Q: The target is a Roadblock/LAMTOR2 domain-containing protein, with this sequence: MPFNYLLTNLLVDVPEAVGAIFLDDEGEAVDWVTRHNDPFDLKVEGAYHSIFIRRLVVITRDNDLGPLRHYIIKGDGLTSLTHTLPDGYYLVLILDRPAFLGQAVFYLERAAGILARELA

The starting binder is: MKLKDKFIIKDKEGVEYDRKLIGKKGKFLLNTDAGVNIFNVYYDEEKDEMVLKRIDITEEQFDKED

The predicted pose of the binder on its target:
Amino acid sequence: MPFNYLLTNLLVDVPEAVGAIFLDDEGEAVDWVTRHNDPFDLKVEGAYHSIFIRRLVVITRDNDLGPLRHYIIKGDGLTSLTHTLPDGYYLVLILDRPAFLGQAVFYLERAAGILARELA
Amino acid sequence: MKLKDKFIIKDKEGVEYDRKLIGKKGKFLLNTDAGVNIFNVYYDEEKDEMVLKRIDITEEQFDKED
């Protein structure tokens, strides 16, 4: 199944999104989509998430929180949502402004479920 | 299950990347099998550290805050 169509549909479902990135377990982009004239580099963003994820694994393990499902970062000007996938893969969704995060999480989880089935 | 209220990240590689991902300050929501934990995240310029401080707000409050 082409990953680009899945990521494109995710951007259609979440109008506030500026990009989506499907990452492997080393932080390299397997596939990605962006809206036209995007000012940021999704590959570099993926690398930042891969480093941050390593910390989250340690925190969750050391505090007996169980498996990580997703996380949300509200930073300077951008909001990102990241969902885990099997075998250490990740799906990242980038928003360029405050949005209805419940809706974004819903569609991110749906897309992650589809990708998880393709990776099994 | 008990989560510490505060986590400090001070190794060079981590702080550098966290600064690029988050900026000087922000909020962070972590969802695991144990539930949701929400943090204020900020960069301490004097110590060159990223600090995650757990806060007691709801997911609705997290969604509405900028």
């Amino acid at each position: 199944m082409p990953f680009n169509y899945l990521l494109t549909n995710l951007l259609v479902d979440v109008p506030e999104a500026v990009g989506a990135i499907f990452l492997d377990d080393e932080g390299e982009a397997v596939d990605w989509v962006t809206r036209h004239n995007d000012p940021f580099d999704l590959k570099v963003e993926g690398a930042y998430h891969s480093i941050f994820i390593r910390r989250l694994v340690v925190i969750t393990r050391d505090n007996d929180l169980g498996p990580l499902r997703h996380y949300i970062i509200k930073g300077d000007g951008l909001t990102s949502l990241t969902h885990t996938l099997p075998d250490g893969y990740y799906l990242v969704l980038i928003l360029d402004r405050p949005a209805f995060l419940g809706q974004a999480v819903f569609y991110l989880e749906r897309a992650a479920g589809i990708l998880a089935r393709e990776l099994a | 299950m008990k989560l510490k209220d505060k986590f400090i990240i001070k190794d060079k590689e981590g702080v550098e990347y966290d600064r690029k991902l988050i900026g000087k300050k922000g909020k962070f929501l972590l969802n695991t099998d144990a539930g949701v934990n929400i943090f204020n995240v900020y960069y301490d310029e004097e110590k060159d550290e990223m600090v995650l401080k757990r806060i007691d707000i709801t997911e609705e409050q997290f969604d509405k805050e900028d």

A: All structures and outcomes discussed here are a structural model's predictions, plausible but unverified by measurement.

Q: Is the binder predicted to be worse after Ile22Leu than at the start?

A: No, it is predicted to bind about the same. Ile22, in the binder's first helix, makes a backbone hydrogen bond with target Asp76. Leucine gives that up and rests against target Phe52 and Ile73, apparently an even trade.

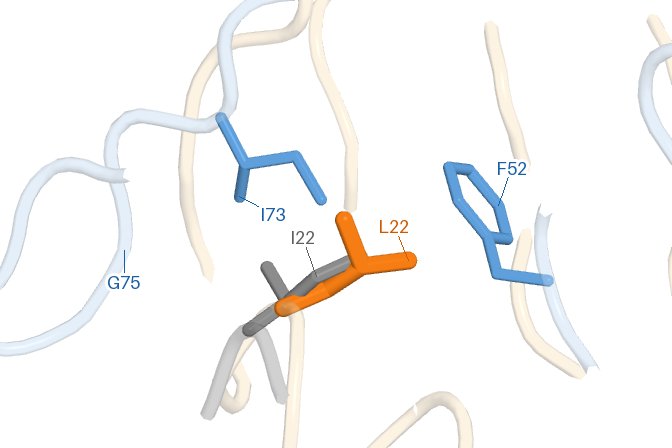
Ile22Leu near target Phe52 and Ile73, with the old side chain gray, the new one orange and target residues blue. Only one of the repeated predictions is pictured each time, with dashes for its possible hydrogen bonds; only those that persist from model to model count as bonds in the text.

Q: Does Lys20Tyr leave binding unchanged?

A: Yes, predicted binding is essentially unchanged. Lys20, in the same helix, touches target Tyr48. The ring also reaches target Val44 and Glu45, but the wider contact brings no clear benefit.

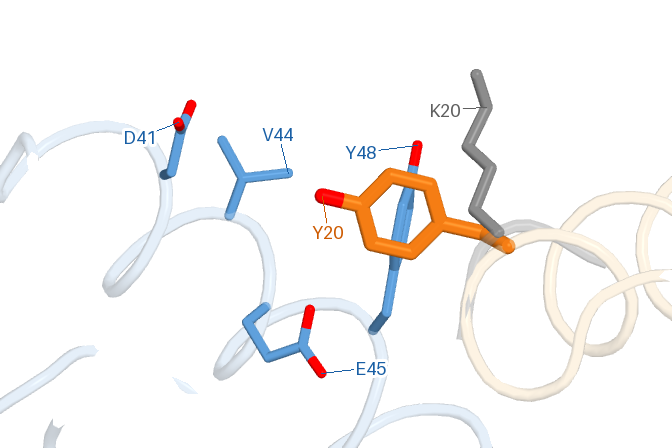
Lys20Tyr beside target Val44, Glu45 and Tyr48.

Q: Is Asp63Pro harmful or helpful to the complex?

A: It is predicted to be very harmful. Asp63, in the binder's second helix, touches target Leu101 and hydrogen-bonds through its backbone to target Lys74. Proline adds contact with target Pro98 and Ala99 but loses that bond, and binder Tyr17, Leu21 and Thr32 lose some packing. Its rigid ring may distort the backbone and shift the fit.

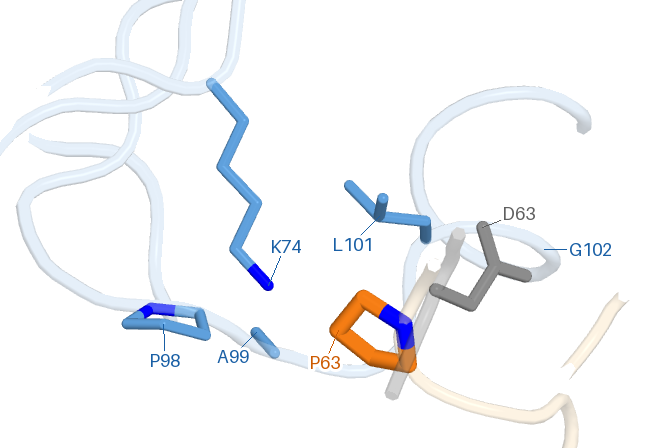
Asp63Pro with target Lys74, Pro98, Ala99 and Leu101.

Q: Does the Leu29Gln variant represent an improvement?

A: No, modelled binding is neither better nor worse. In the binder's second strand, either residue lies against target Ile72 and pairs with its backbone, a bond that does not require leucine.

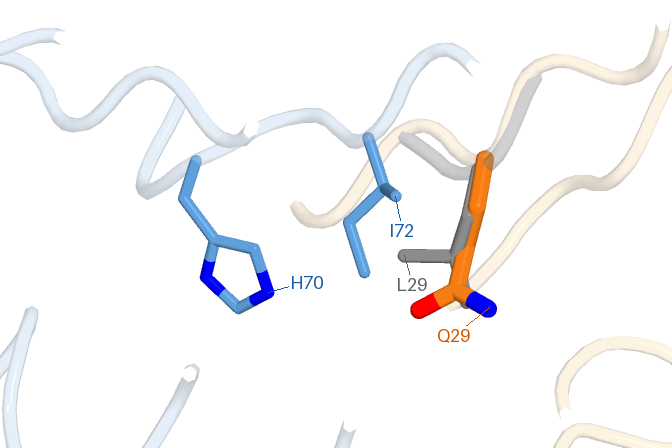
Leu29Gln beside target His70 and Ile72.

Q: Is the binder worse after Asn31His than the running best?

A: No, it is expected to bind about as well. Further along that strand, histidine reproduces asparagine's backbone bonds and packing with target Arg69 and His70, as well as its additional hydrogen bond to His70.

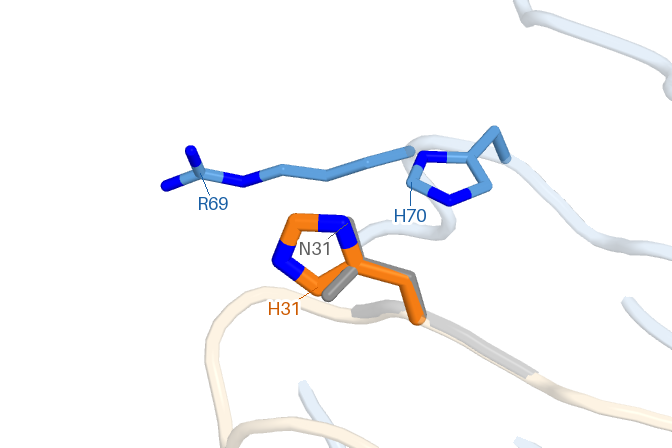
Asn31His beside target Arg69 and His70.

Q: Does Ile22Tyr leave binding unchanged?

A: Yes, computed binding stays about level. Tyrosine keeps the backbone bond to target Asp76, adds hydrogen bonds to target Glu45 and Ser80, and nestles against target Ile73, Gly75 and Leu78. Binder Lys20 and Leu21 lose contacts, however, which may cancel the gain.

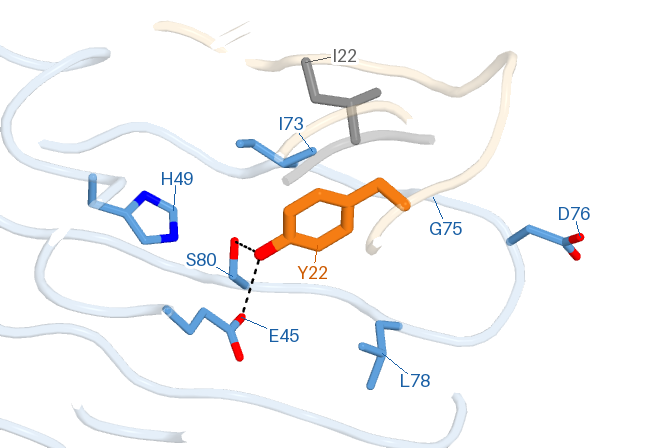
Ile22Tyr among target Glu45, Ile73, Asp76, Leu78 and Ser80.

Q: Is Tyr17Ala harmful or helpful?

A: Helpful, by prediction, and this variant becomes the running best. Alanine, in the first helix, still touches target Tyr48 and Ile51, as tyrosine does. Binder Glu16 now hydrogen-bonds to Tyr48, and target Ile73 meets binder Ile22 in place of Phe28. A small, helix-favoring residue may let the helix settle more comfortably.

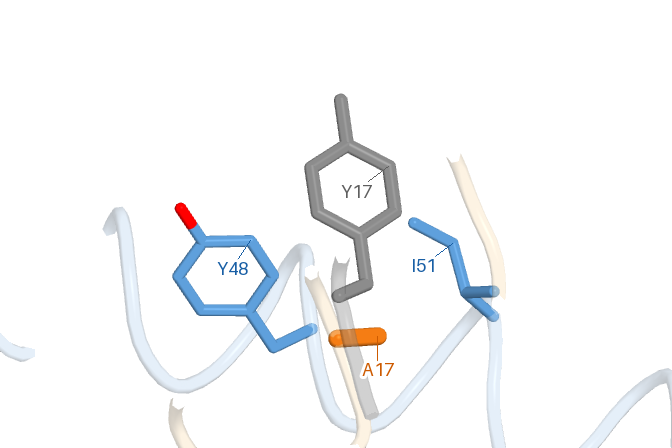
Tyr17Ala facing target Tyr48 and Ile51.

Q: With Ala17 carried forward, is Asp66Asn an improvement?

A: No, predicted binding is neither better nor worse. The binder's last residue only grazes target Lys74 in either form, so its side-chain charge seems to matter little.

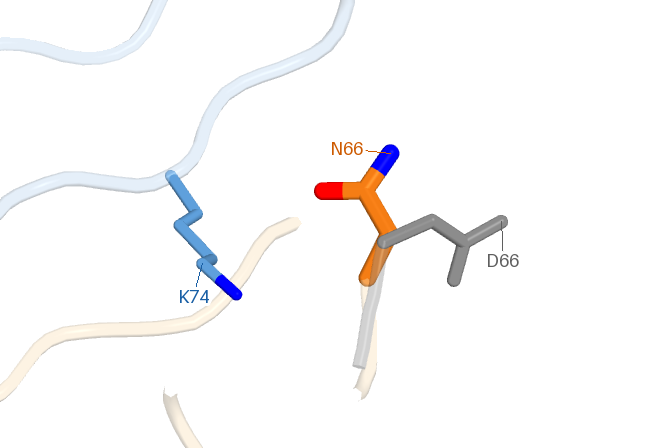
Asp66Asn near target Lys74.

Q: Is the binder worse after Asn31Ser?

A: No, its modelled binding is about the same. Serine loses the packing against target Arg69 and the additional hydrogen bond to target His70, yet keeps the backbone bonds to both. Together with the histidine variant, this suggests that strand pairing is what counts here.

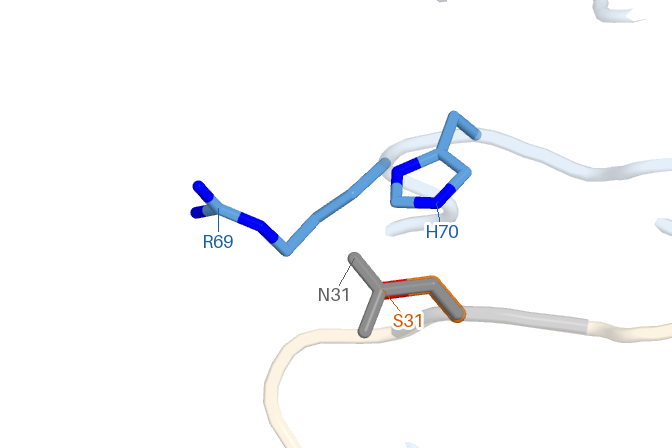
Asn31Ser beside target Arg69 and His70.

Q: Does Lys4Leu leave binding unchanged?

A: No, predicted binding goes up, and the mutation joins Tyr17Ala in the running best. Lys4, in the binder's opening loop, hardly reaches target Asn63. Leucine lies against both Asn63 and target Leu65, taking over from binder Leu3, while binder Lys2 gains a salt bridge to target Asp64. A nonpolar side chain plausibly suits Leu65, though the rearranged neighbors may contribute.

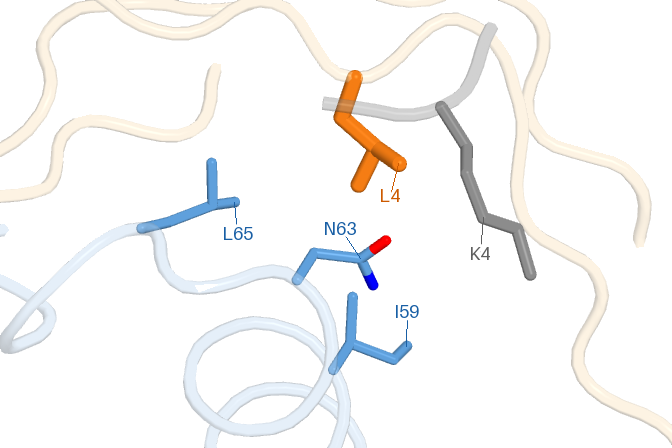
Lys4Leu near target Ile59, Asn63 and Leu65, with the old binder laid onto the new pose.

Q: Does Ile22Arg harm or help the complex?

A: It is predicted to harm it. Arginine keeps isoleucine's contact with target Ile73 and backbone bond to target Asp76, and adds a salt bridge to target Glu45 and a hydrogen bond to target Ser80. Those contacts do not explain the decline. Since uncharged leucine and tyrosine are tolerated in the starting binder, partly burying a charge may be the cost.

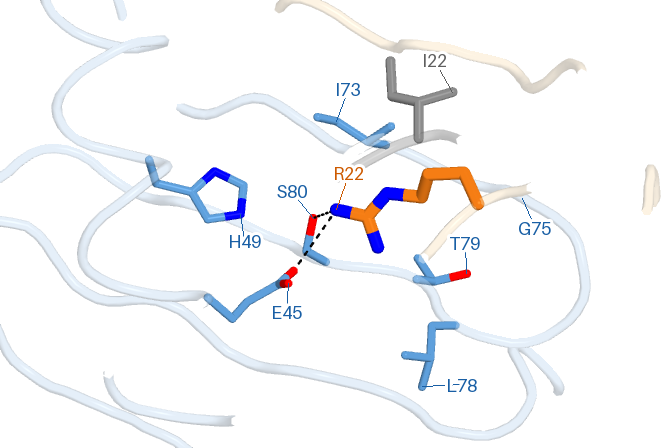
Ile22Arg among target Glu45, Ile73, Gly75 and Ser80.

Q: Does Lys20Tyr improve on the present running best?

A: No, computed binding is again neither better nor worse. As before, tyrosine extends the contact from target Tyr48 to Val44 and Glu45, with no evident reward.

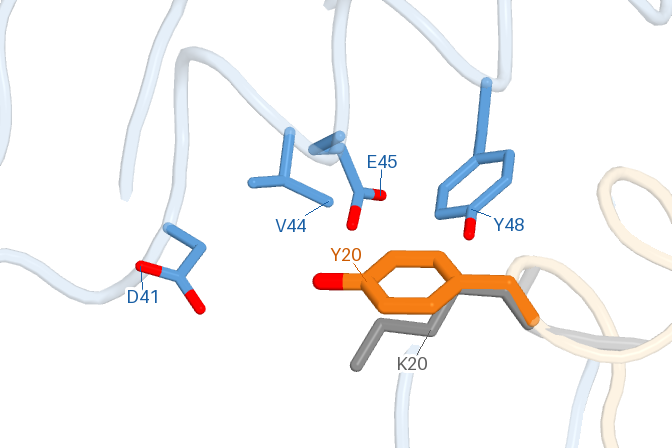
Lys20Tyr with target Val44, Glu45 and Tyr48.

Q: Is the binder worse after Leu52Phe?

A: No, it is predicted to bind better, and the running best takes on this mutation too. Leu52, in the binder's fourth strand, has no lasting contact with the target. Phenylalanine reaches the target's own Phe52, and binder Ile9 regains a contact with target Arg55. The larger ring probably fills a gap over this hydrophobic part of the target helix.

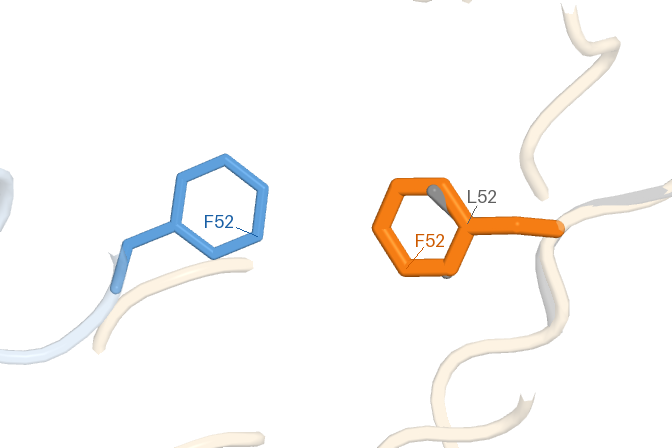
Binder Leu52Phe facing target Phe52.

Q: Does Gly26Trp leave binding unchanged?

A: No, predicted binding drops sharply. Gly26, in the second strand, only brushes target Lys74. Tryptophan presses against target Tyr48, Phe52, Ile73, Gly75 and Asp76, while binder Asp18, Lys20 and Leu21 each lose contact with part of the target helix. The bulky ring may wedge the binder's first helix aside.

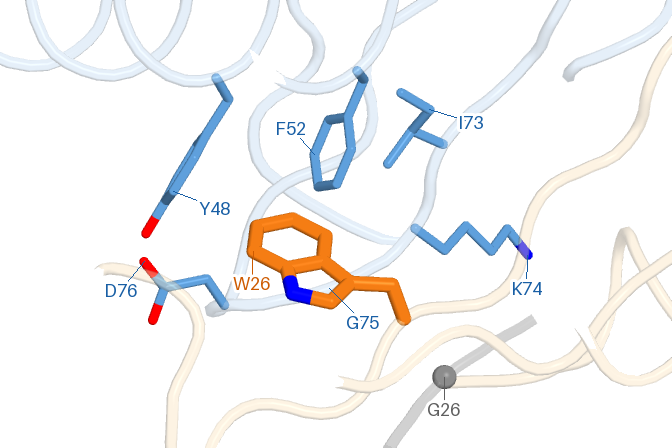
Gly26Trp among target Tyr48, Phe52, Ile73, Lys74 and Asp76.

Q: Is Leu29Arg harmful or helpful?

A: Neither; the prediction is roughly neutral. Arginine retains the packing and backbone bond with target Ile72 and adds a hydrogen bond to target His70, while binder Asp63 loses its bond to target Lys74. As with glutamine, the strand pairing survives.

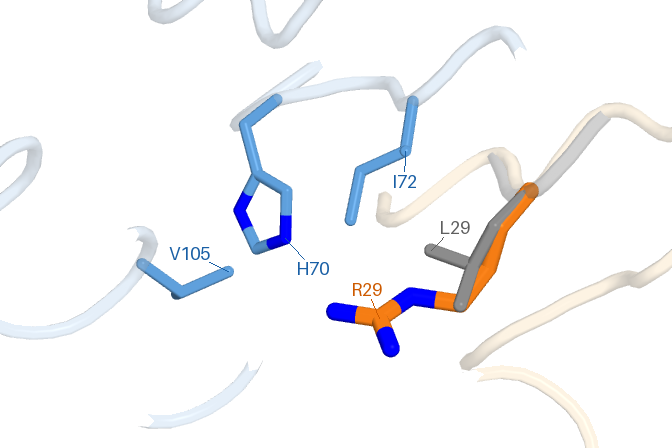
Leu29Arg near target His70, Ile72 and Val105.

Q: Does the Asp18Met variant represent an improvement?

A: No, expected binding is much the same. Asp18, in the first helix, touches target Phe52, and methionine also reaches target Ile73. Meanwhile target Leu56 exchanges binder Phe7 for Leu30. The contacts do not show why the added nonpolar packing earns nothing.

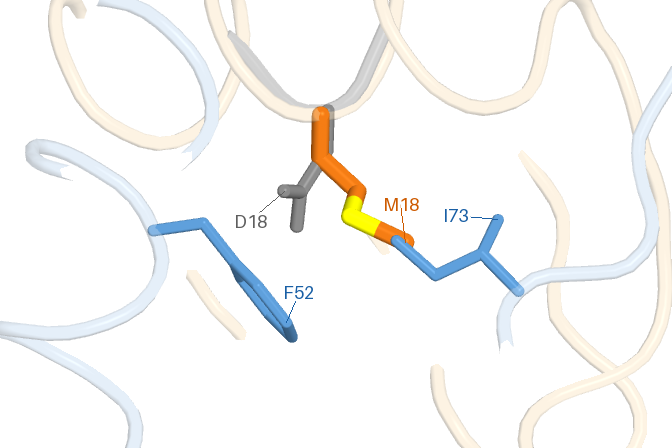
Asp18Met beside target Phe52 and Ile73.

Q: Which design is best overall?

A: The one combining Lys4Leu, Tyr17Ala and Leu52Phe. It is predicted to bind far better than the start, with a confidently modelled interface. Its sequence is: MKLLDKFIIKDKEGVEADRKLIGKKGKFLLNTDAGVNIFNVYYDEEKDEMVFKRIDITEEQFDKED

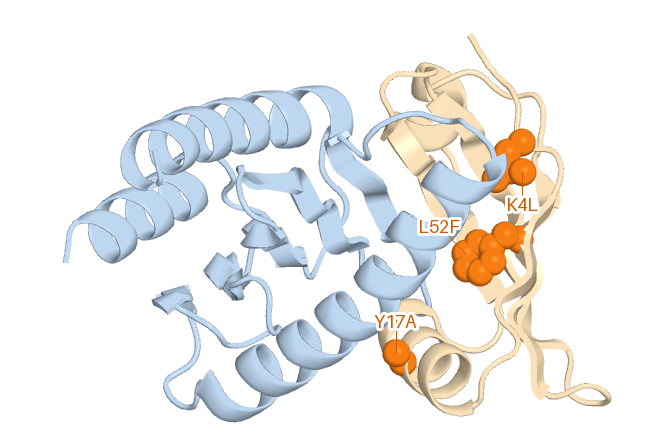
The whole final complex, with the target pale blue, the binder pale orange and side chains that differ from the start as orange spheres.

Q: What does this target want from a binder?

A: The predictions favor a strand that pairs with the target's backbone between Arg69 and Lys74, through binder positions 27, 29 and 31. The side chains at 29 and 31 can vary. Alongside it, they favor hydrophobic cover for the target helix around Phe52, supplied by binder Phe7, Ile9, Leu21, Phe28 and an aromatic ring at 52. A small residue suits binder position 17, opposite target Tyr48 and Ile51, and leucine suits position 4, beside target Leu65.

Around this core, the best model has salt bridges from binder Asp11 and Glu13 to target Arg55, binder Asp33 to target Arg69, and binder Lys2 to target Asp64. The backbone near the binder's C-terminus holds target Lys74.

The predictions argue strongly against proline at binder position 63 and tryptophan's bulk at 26, and also against arginine at 22. Each of these touches new target residues, so added contact alone is a poor guide to a better design.